# Mutating a minibinder against an Alsobacter response regulatory domain

The binder covers a helical stretch and neighboring loops on its target, a response regulatory domain-containing protein from Alsobacter. This surface mixes aromatic, aliphatic and charged side chains.

Target sequence: MMQHILMVDDDPFMGELAKGFLSGPETEVHGALSGEEAVRAMQSRRFDLVVTDIDMGKLDGLSLIRHIRSSATHASVPVLVVSGRKDLHAIDMARSLGASSFVSKPVNWRLLPYKVRELLTQTEARSVA

Starting binder, 80 residues in three helices: MESEAEKELRKLASQIAQAFDDKDPERAREILRELYIYFKRKIKDEKGDDKDEKEKKRYKAYYNVVKNLLNDVDEEEEEQ

Predicted structure:
């Protein structure tokens, strides 16, 4: 069963790392370079997890979380937020908007897949009904 | 608009992930060390211009990711 991850980061280098480290036999990673691109991607297909950087320039990650939680199709999708250590206010805002989990920058690409699998397992358990 | 340097960085990022999947610490270290030196130089060179704190912050983020991955490679070899 193929699971789909949306990785939202305006940095192509980070997006490519995400595709490399998070993809697997049952996991496909889709990149979006902006909040607007992420919104369009969610209109085109369902995702099982959204990973977003909240420091994006135009449509920031906080606005994206708000959009996801008000979405007809993705309101309950797990959202993993990537944030810098000095963004404690942004982390509190993201939590109040409905973020599911957090990782600090710099991202530990060896450990991130374990966190991703944990969140995907929660999604899979809920959809088995 | 993706520059030639950005295309190369994306390619190297993919190769880093593949080297970890392949359990090839020497290949991973080679790529990561080259990037470490490159990013360190880019951070230092930004004093001249300009151009911006945004670019410098970007290269600092890359440097920290690469440094952490180099540490992971070194720890894996000590465990072996």
């Amino acid at each position: 069963m193929m699971q789909h991850i949306l990785m939202v980061d305006d940095d192509p280098f980070m997006g490519e790392l995400a595709k490399g480290f998070l993809s697997g036999p049952e996991t496909e990673v889709h990149g979006a370079l902006s909040g607007e691109e992420a919104v369009r991607a969610m209109q085109s297909r369902r995702f099982d997890l959204v990973v977003t950087d909240i420091d994006m320039g135009k449509l920031d990650g906080l606005s994206l979380i708000r959009h996801i939680r008000s979405s007809a199709t993705h309101a309950s999708v797990p959202v993993l937020v990537v944030s810098g250590r000095k963004d404690l206010h942004a982390i509190d805002m993201a939590r109040s908007l409905g973020a599911s989990s957090f990782v600090s920058k710099p991202v530990n690409w060896r450990l991130l897949p374990y966190k991703v699998r944990e969140l995907l397992t929660q999604t899979e358990a809920r959809s088995v009904a | 608009m993706e520059s030639e340097a950005e295309k190369e960085l994306r390619k190297l990022a993919s190769q880093i992930a593949q080297a970890f999947d392949d359990k090839d610490p020497e290949r991973a270290r080679e790529i990561l060390r080259e990037l470490y030196i490159y990013f360190k130089r880019k951070i230092k060179d930004e004093k001249g211009d300009d151009k911006d704190e945004k670019e410098k912050k970007r290269y600092k983020a890359y440097y920290n990711v690469v440094k952490n991955l180099l540490n992971d490679v070194d720890e894996e070899e000590e465990e072996q």

All structures and binding effects described here are inferred by computation, not observed. Each step mutates the template, the best design so far. Target residues are always marked as such; all others belong to the binder.

## Step 1: L69F

What does a phenylalanine do at position 69, in helix 3?

Prediction: A large loss of binding. L69 rests against target F21, while the mutant has no reliable pose. The ring may fit poorly in this template, but no contacts are available to check that.

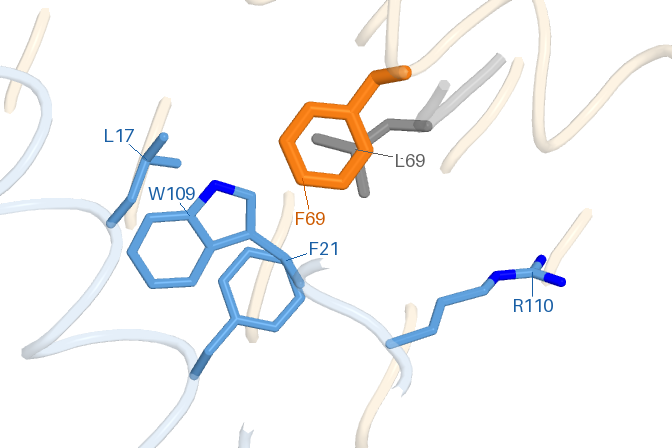
L69F near target L17, F21, W109 and R110, with the old side chain gray, the new one orange and target residues blue. Here and below, any dashes link polar atoms that lie close in one sampled model; the description keeps to bonds found in a majority of the models.

## Step 2: E2W+Y62V+N64F

What happens when a loop mutation joins two in helix 3?

Prediction: The complex is strongly destabilized. In the template, E2 grazes target P12, N64 meets target P106, and Y62 hydrogen-bonds to target D11 while covering target F13 and M14. The mutant cannot be placed with confidence. Losing the tyrosine is a plausible cause, but is not tested alone.

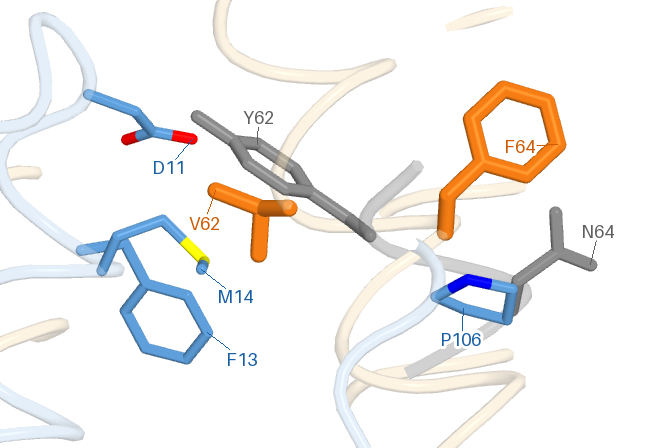
Y62V and N64F with target D11, F13, M14 and P106.

## Step 3: A13L+I16L+D72F

How do two leucines in helix 1 and a phenylalanine in helix 3 fare?

Prediction: Binding is greatly impaired. A13 nestles among target F13, E16 and L17, I16 touches target F21, and D72 lies against target R110. No dependable pose emerges. Crowding at position 13 is one possibility, though any of the three could contribute.

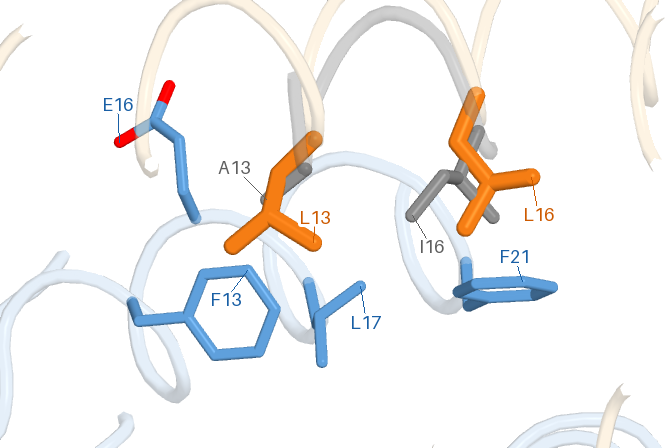
A13L and I16L laid onto the template's pose, with target F13, E16, L17 and F21.

## Step 4: L35I

Does it matter where this helix 2 side chain branches?

Prediction: Yes, isoleucine improves binding. L35 touches target F13, whereas I35 has no lasting target contact. Elsewhere, I16 picks up target F13 and L17, and L69 reaches target R110, while N64, V65 and D72 lose their packing against target P106, M14 and R110, respectively. The benefit may come from the helices settling differently. L35I enters the template.

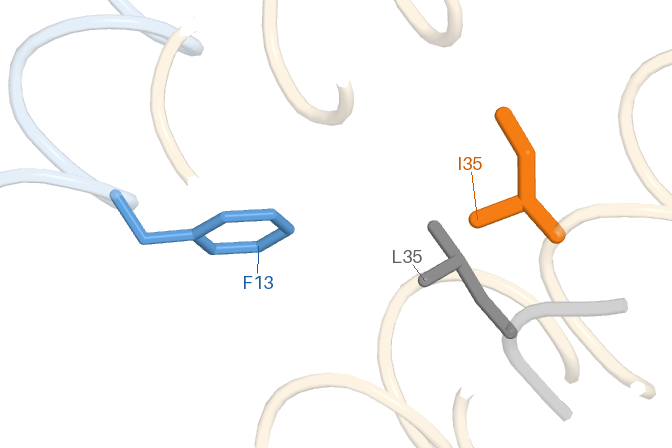
L35I beside target F13.

## Step 5: F20L

Can leucine replace this aromatic residue in helix 1?

Prediction: A large loss of binding. F20 spans target F21 and R110, and the mutant finds no convincing pose. A flat ring probably suits the neighboring ring and arginine better than a smaller, branched side chain does.

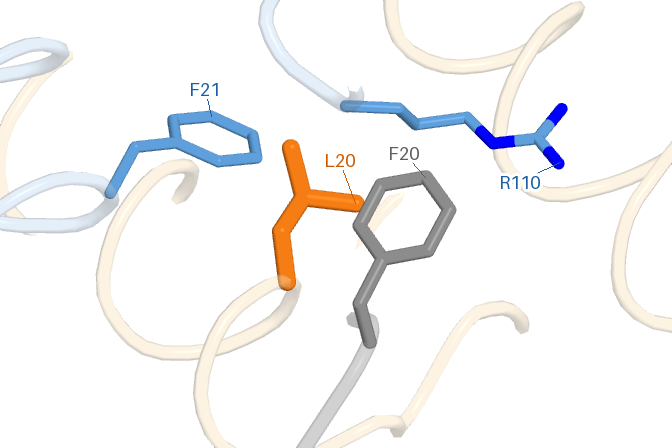
F20L with target F21 and R110.

## Step 6: A13Y

What follows when this helix 1 alanine becomes tyrosine?

Prediction: Binding is sharply diminished, and the pose becomes uncertain. The alanine's methyl group fits against target F13, E16 and L17. Space there appears limited, which would also fit the result with leucine in step 3.

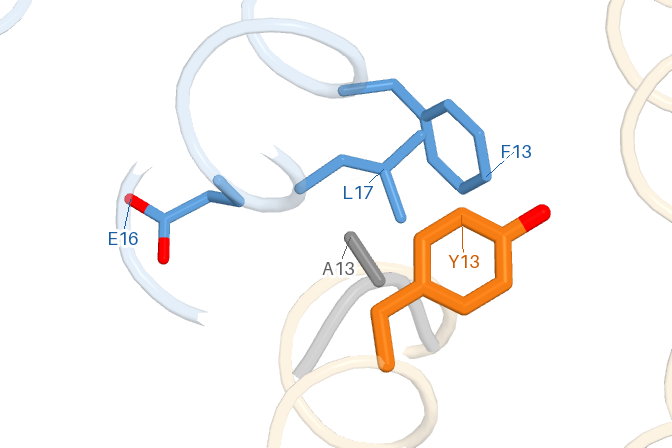
A13Y laid onto the template's pose, with target F13, E16 and L17.

## Step 7: L69E

How does a negative charge fare at position 69?

Prediction: It severely destabilizes the complex. L69 lies against target F21 and R110. Glutamate could in principle pair with that arginine, but no reliable pose results. Placing a charge beside a hydrophobic patch may cost more than pairing could return.

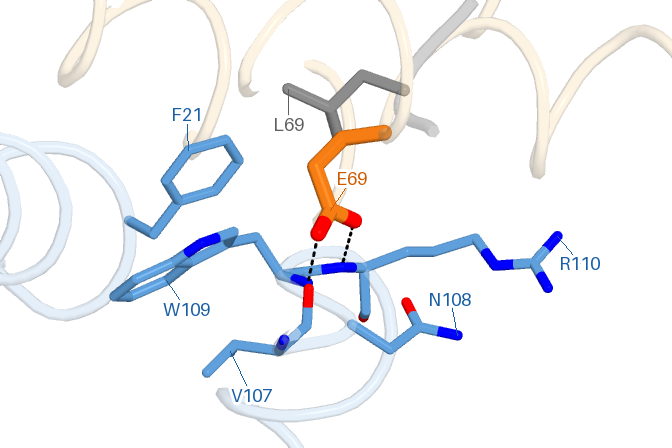
L69E with target F21, V107, N108, W109 and R110.

## Step 8: N68L

What comes of trading this helix 3 amide for leucine?

Prediction: A gain in binding. N68 only brushes target P106, whereas L68 packs against target P106 and N108, and N64 regains its contact with that proline. Leucine plausibly makes a better partner for the nonpolar proline ring. N68L is carried forward.

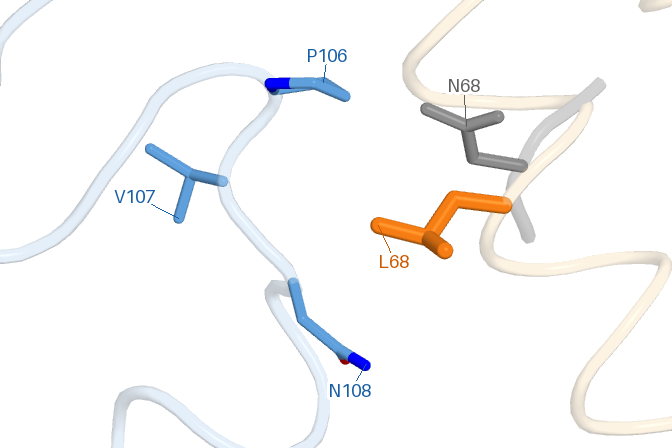
N68L with target P106, V107 and N108.

## Step 9: R10F+Y62H+V73I

How does the template respond to one mutation in helix 1 and two in helix 3?

Prediction: Binding is greatly diminished. Position 10 leaves target E16 for target P12 and F13. H62 keeps the hydrogen bond to target D11 but loses target M14, and I73 gives up a faint contact with target R110. Target F13 also exchanges L9 and I16 for I35. Helix 1 may sit less snugly, but no single mutation can be blamed.

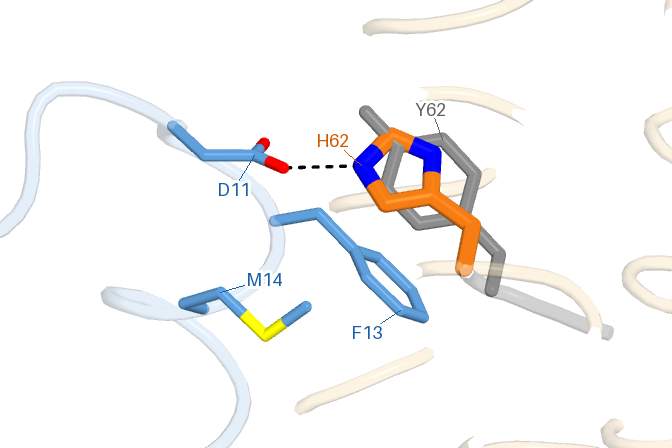
Y62H with target D11, F13 and M14.

## Step 10: L9V+A13G+E79A

What if three side chains shrink, two in helix 1 and one in helix 3?

Prediction: A large loss of binding. V9 still touches target F13, and position 79 has no steady contact either way. G13, however, loses the alanine's hold on target F13, E16 and L17. Glycine also tends to loosen helices, making it the likeliest cause, though it is not isolated.

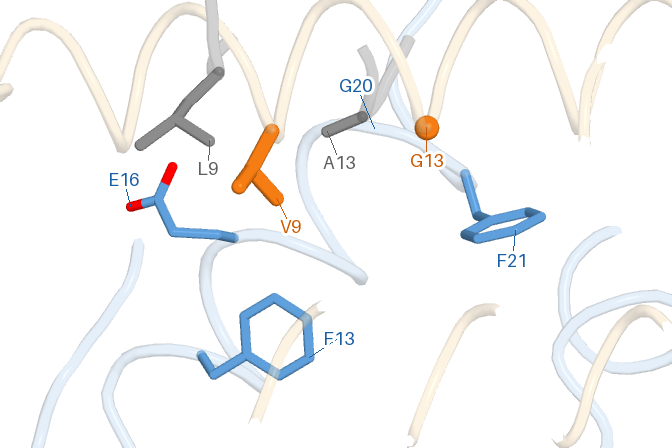
A13G and L9V, with the old binder laid onto the new pose, near target F13, E16, G20 and F21.

## Step 11: E76L

What does leucine do in place of this glutamate late in helix 3?

Prediction: It impairs binding. E76 forms a salt bridge with target R110, which L76 hardly reaches. The missing charge pair probably explains the predicted loss.

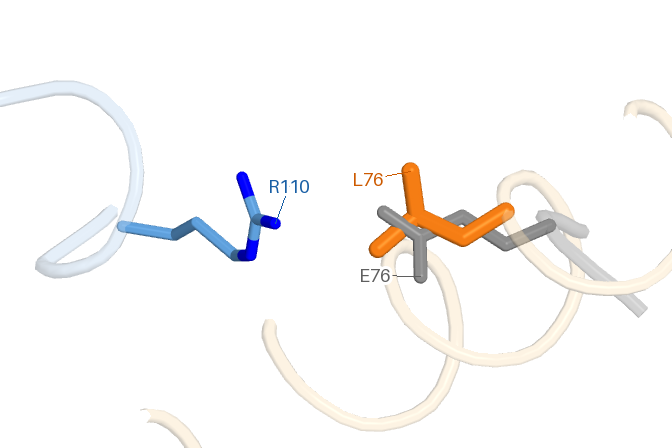
E76L beside target R110.

## Step 12: E34K

Does reversing a charge in helix 2 make a difference?

Prediction: Binding is essentially unchanged. Neither side chain steadily touches the target. R10 gains contact with target P12 but also nears the like-charged target K19. The template keeps E34.

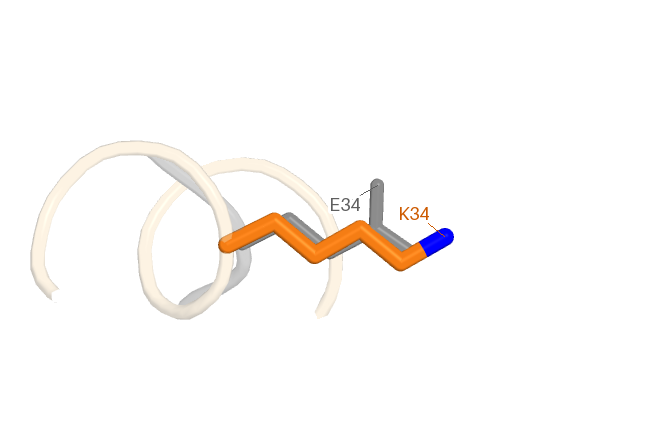
E34K, with no target residue close enough to draw.

## Step 13: S14R+A17V+Y62R

What do two arginines and a valine do across helices 1 and 3?

Prediction: Together they stabilize the complex. S14 skims target E16, whereas R14 forms a salt bridge with it. V17 adds target L17 to the alanine's contacts with target G20 and F21. R62 replaces the hydrogen bond to target D11 with a salt bridge, keeping target F13 but losing target M14, while R58 gives up its own bridge to target D11. Charge pairing and fuller packing may both help, but their shares are unknown. All three mutations join the template.

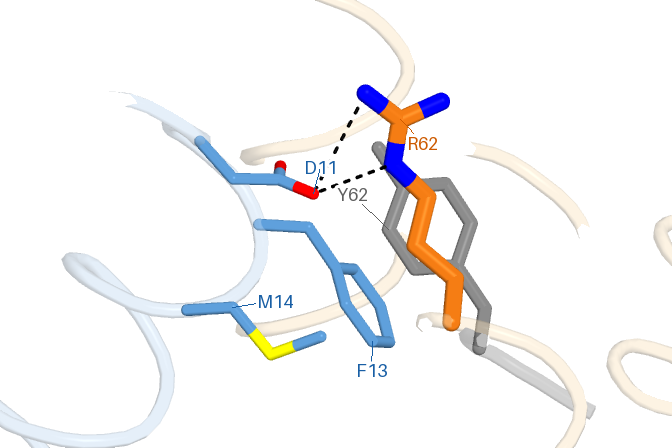
Y62R with target D11, F13 and M14.

## Step 14: K54H

What happens when this helix 3 lysine becomes histidine?

Prediction: No appreciable change in binding. Position 54 has no lasting target contact in either form, although R58 gains a hydrogen bond to the backbone of target D10. K54 stays.

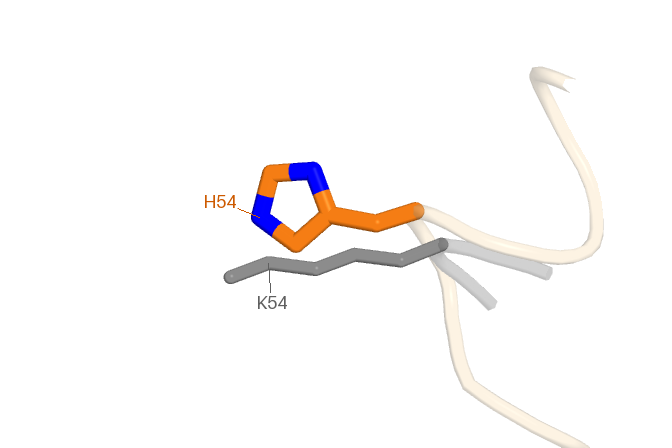
K54H, with no target residue near enough to show.

## Step 15: L69F

How does the mutation from step 1 fare in the current template?

Prediction: Binding stays about level. L69 now packs only against target R110. F69 adds target L17, F21 and W109, while V66 loses target F13. The intervening mutations apparently let the ring fit, but its extra contacts bring no clear predicted gain. L69 is retained.

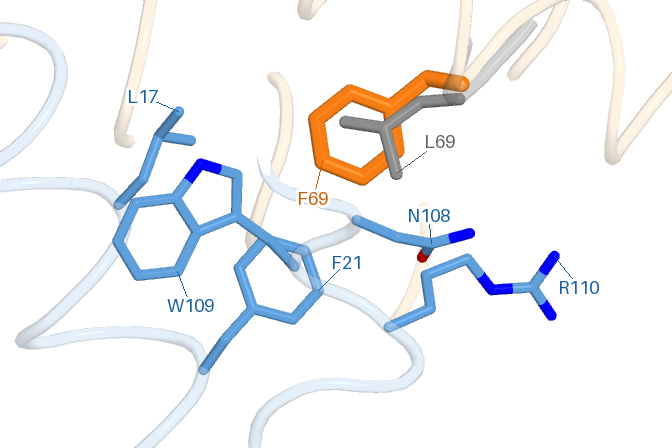
L69F with target L17, F21, N108, W109 and R110.

## Step 16: D72Q

What if this helix 3 aspartate becomes glutamine?

Prediction: The effect on binding is neutral. Both side chains hydrogen-bond to target N108, suggesting that this contact needs no charge. The template keeps D72.

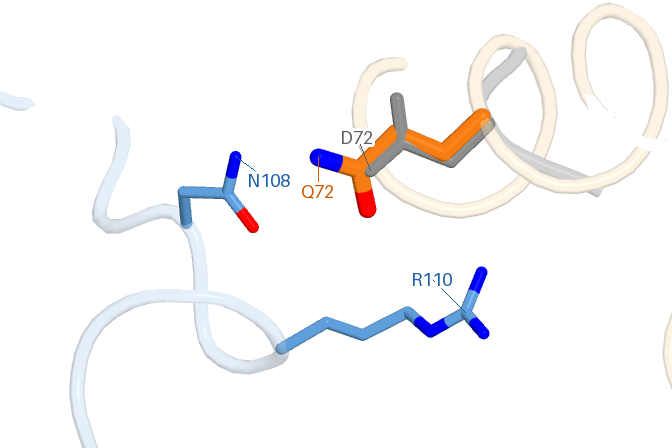
D72Q with target N108 and R110.

## The final design: S14R+A17V+L35I+Y62R+N68L

The best design is the template from step 13, with a confidently modelled interface and a large predicted gain over the start.

Final sequence: MESEAEKELRKLARQIVQAFDDKDPERAREILREIYIYFKRKIKDEKGDDKDEKEKKRYKARYNVVKLLLNDVDEEEEEQ

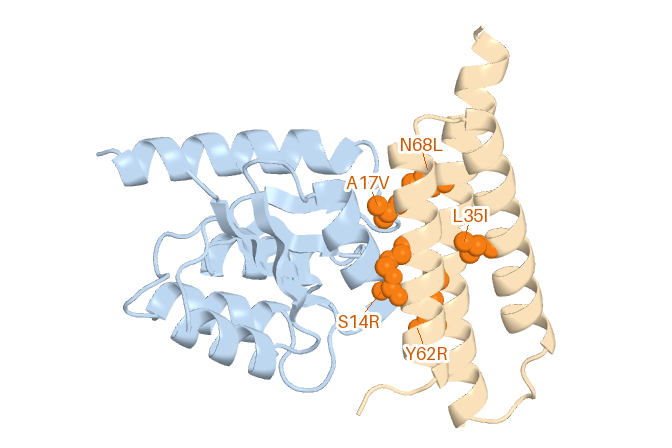
The final complex, with the target pale blue, the binder pale orange and the mutated side chains as orange spheres.

## What this target wants from a binder

The predictions favor hydrophobic cover for target F13, L17 and F21: a small alanine at 13, branched residues at 16 and 17, and an aromatic ring at 20, supported by F39 and V66. Leucine at 68 suits target P106, and isoleucine at 35 seems to help indirectly. Position 69 favors a nonpolar residue, with phenylalanine tolerated only in the later template.

Around this patch, the favored design pairs opposite charges: R10 and R14 with target E16, R58 with target D10, R62 with target D11, and E76 with target R110. Either aspartate or glutamine at 72 can serve target N108.

The predictions argue against bulk at 13, and probably glycine there too, as well as leucine at 20, a negative charge at 69 and removing the charge at 76. The mutations tried away from the interface, at 34 and 54, offer no predicted benefit.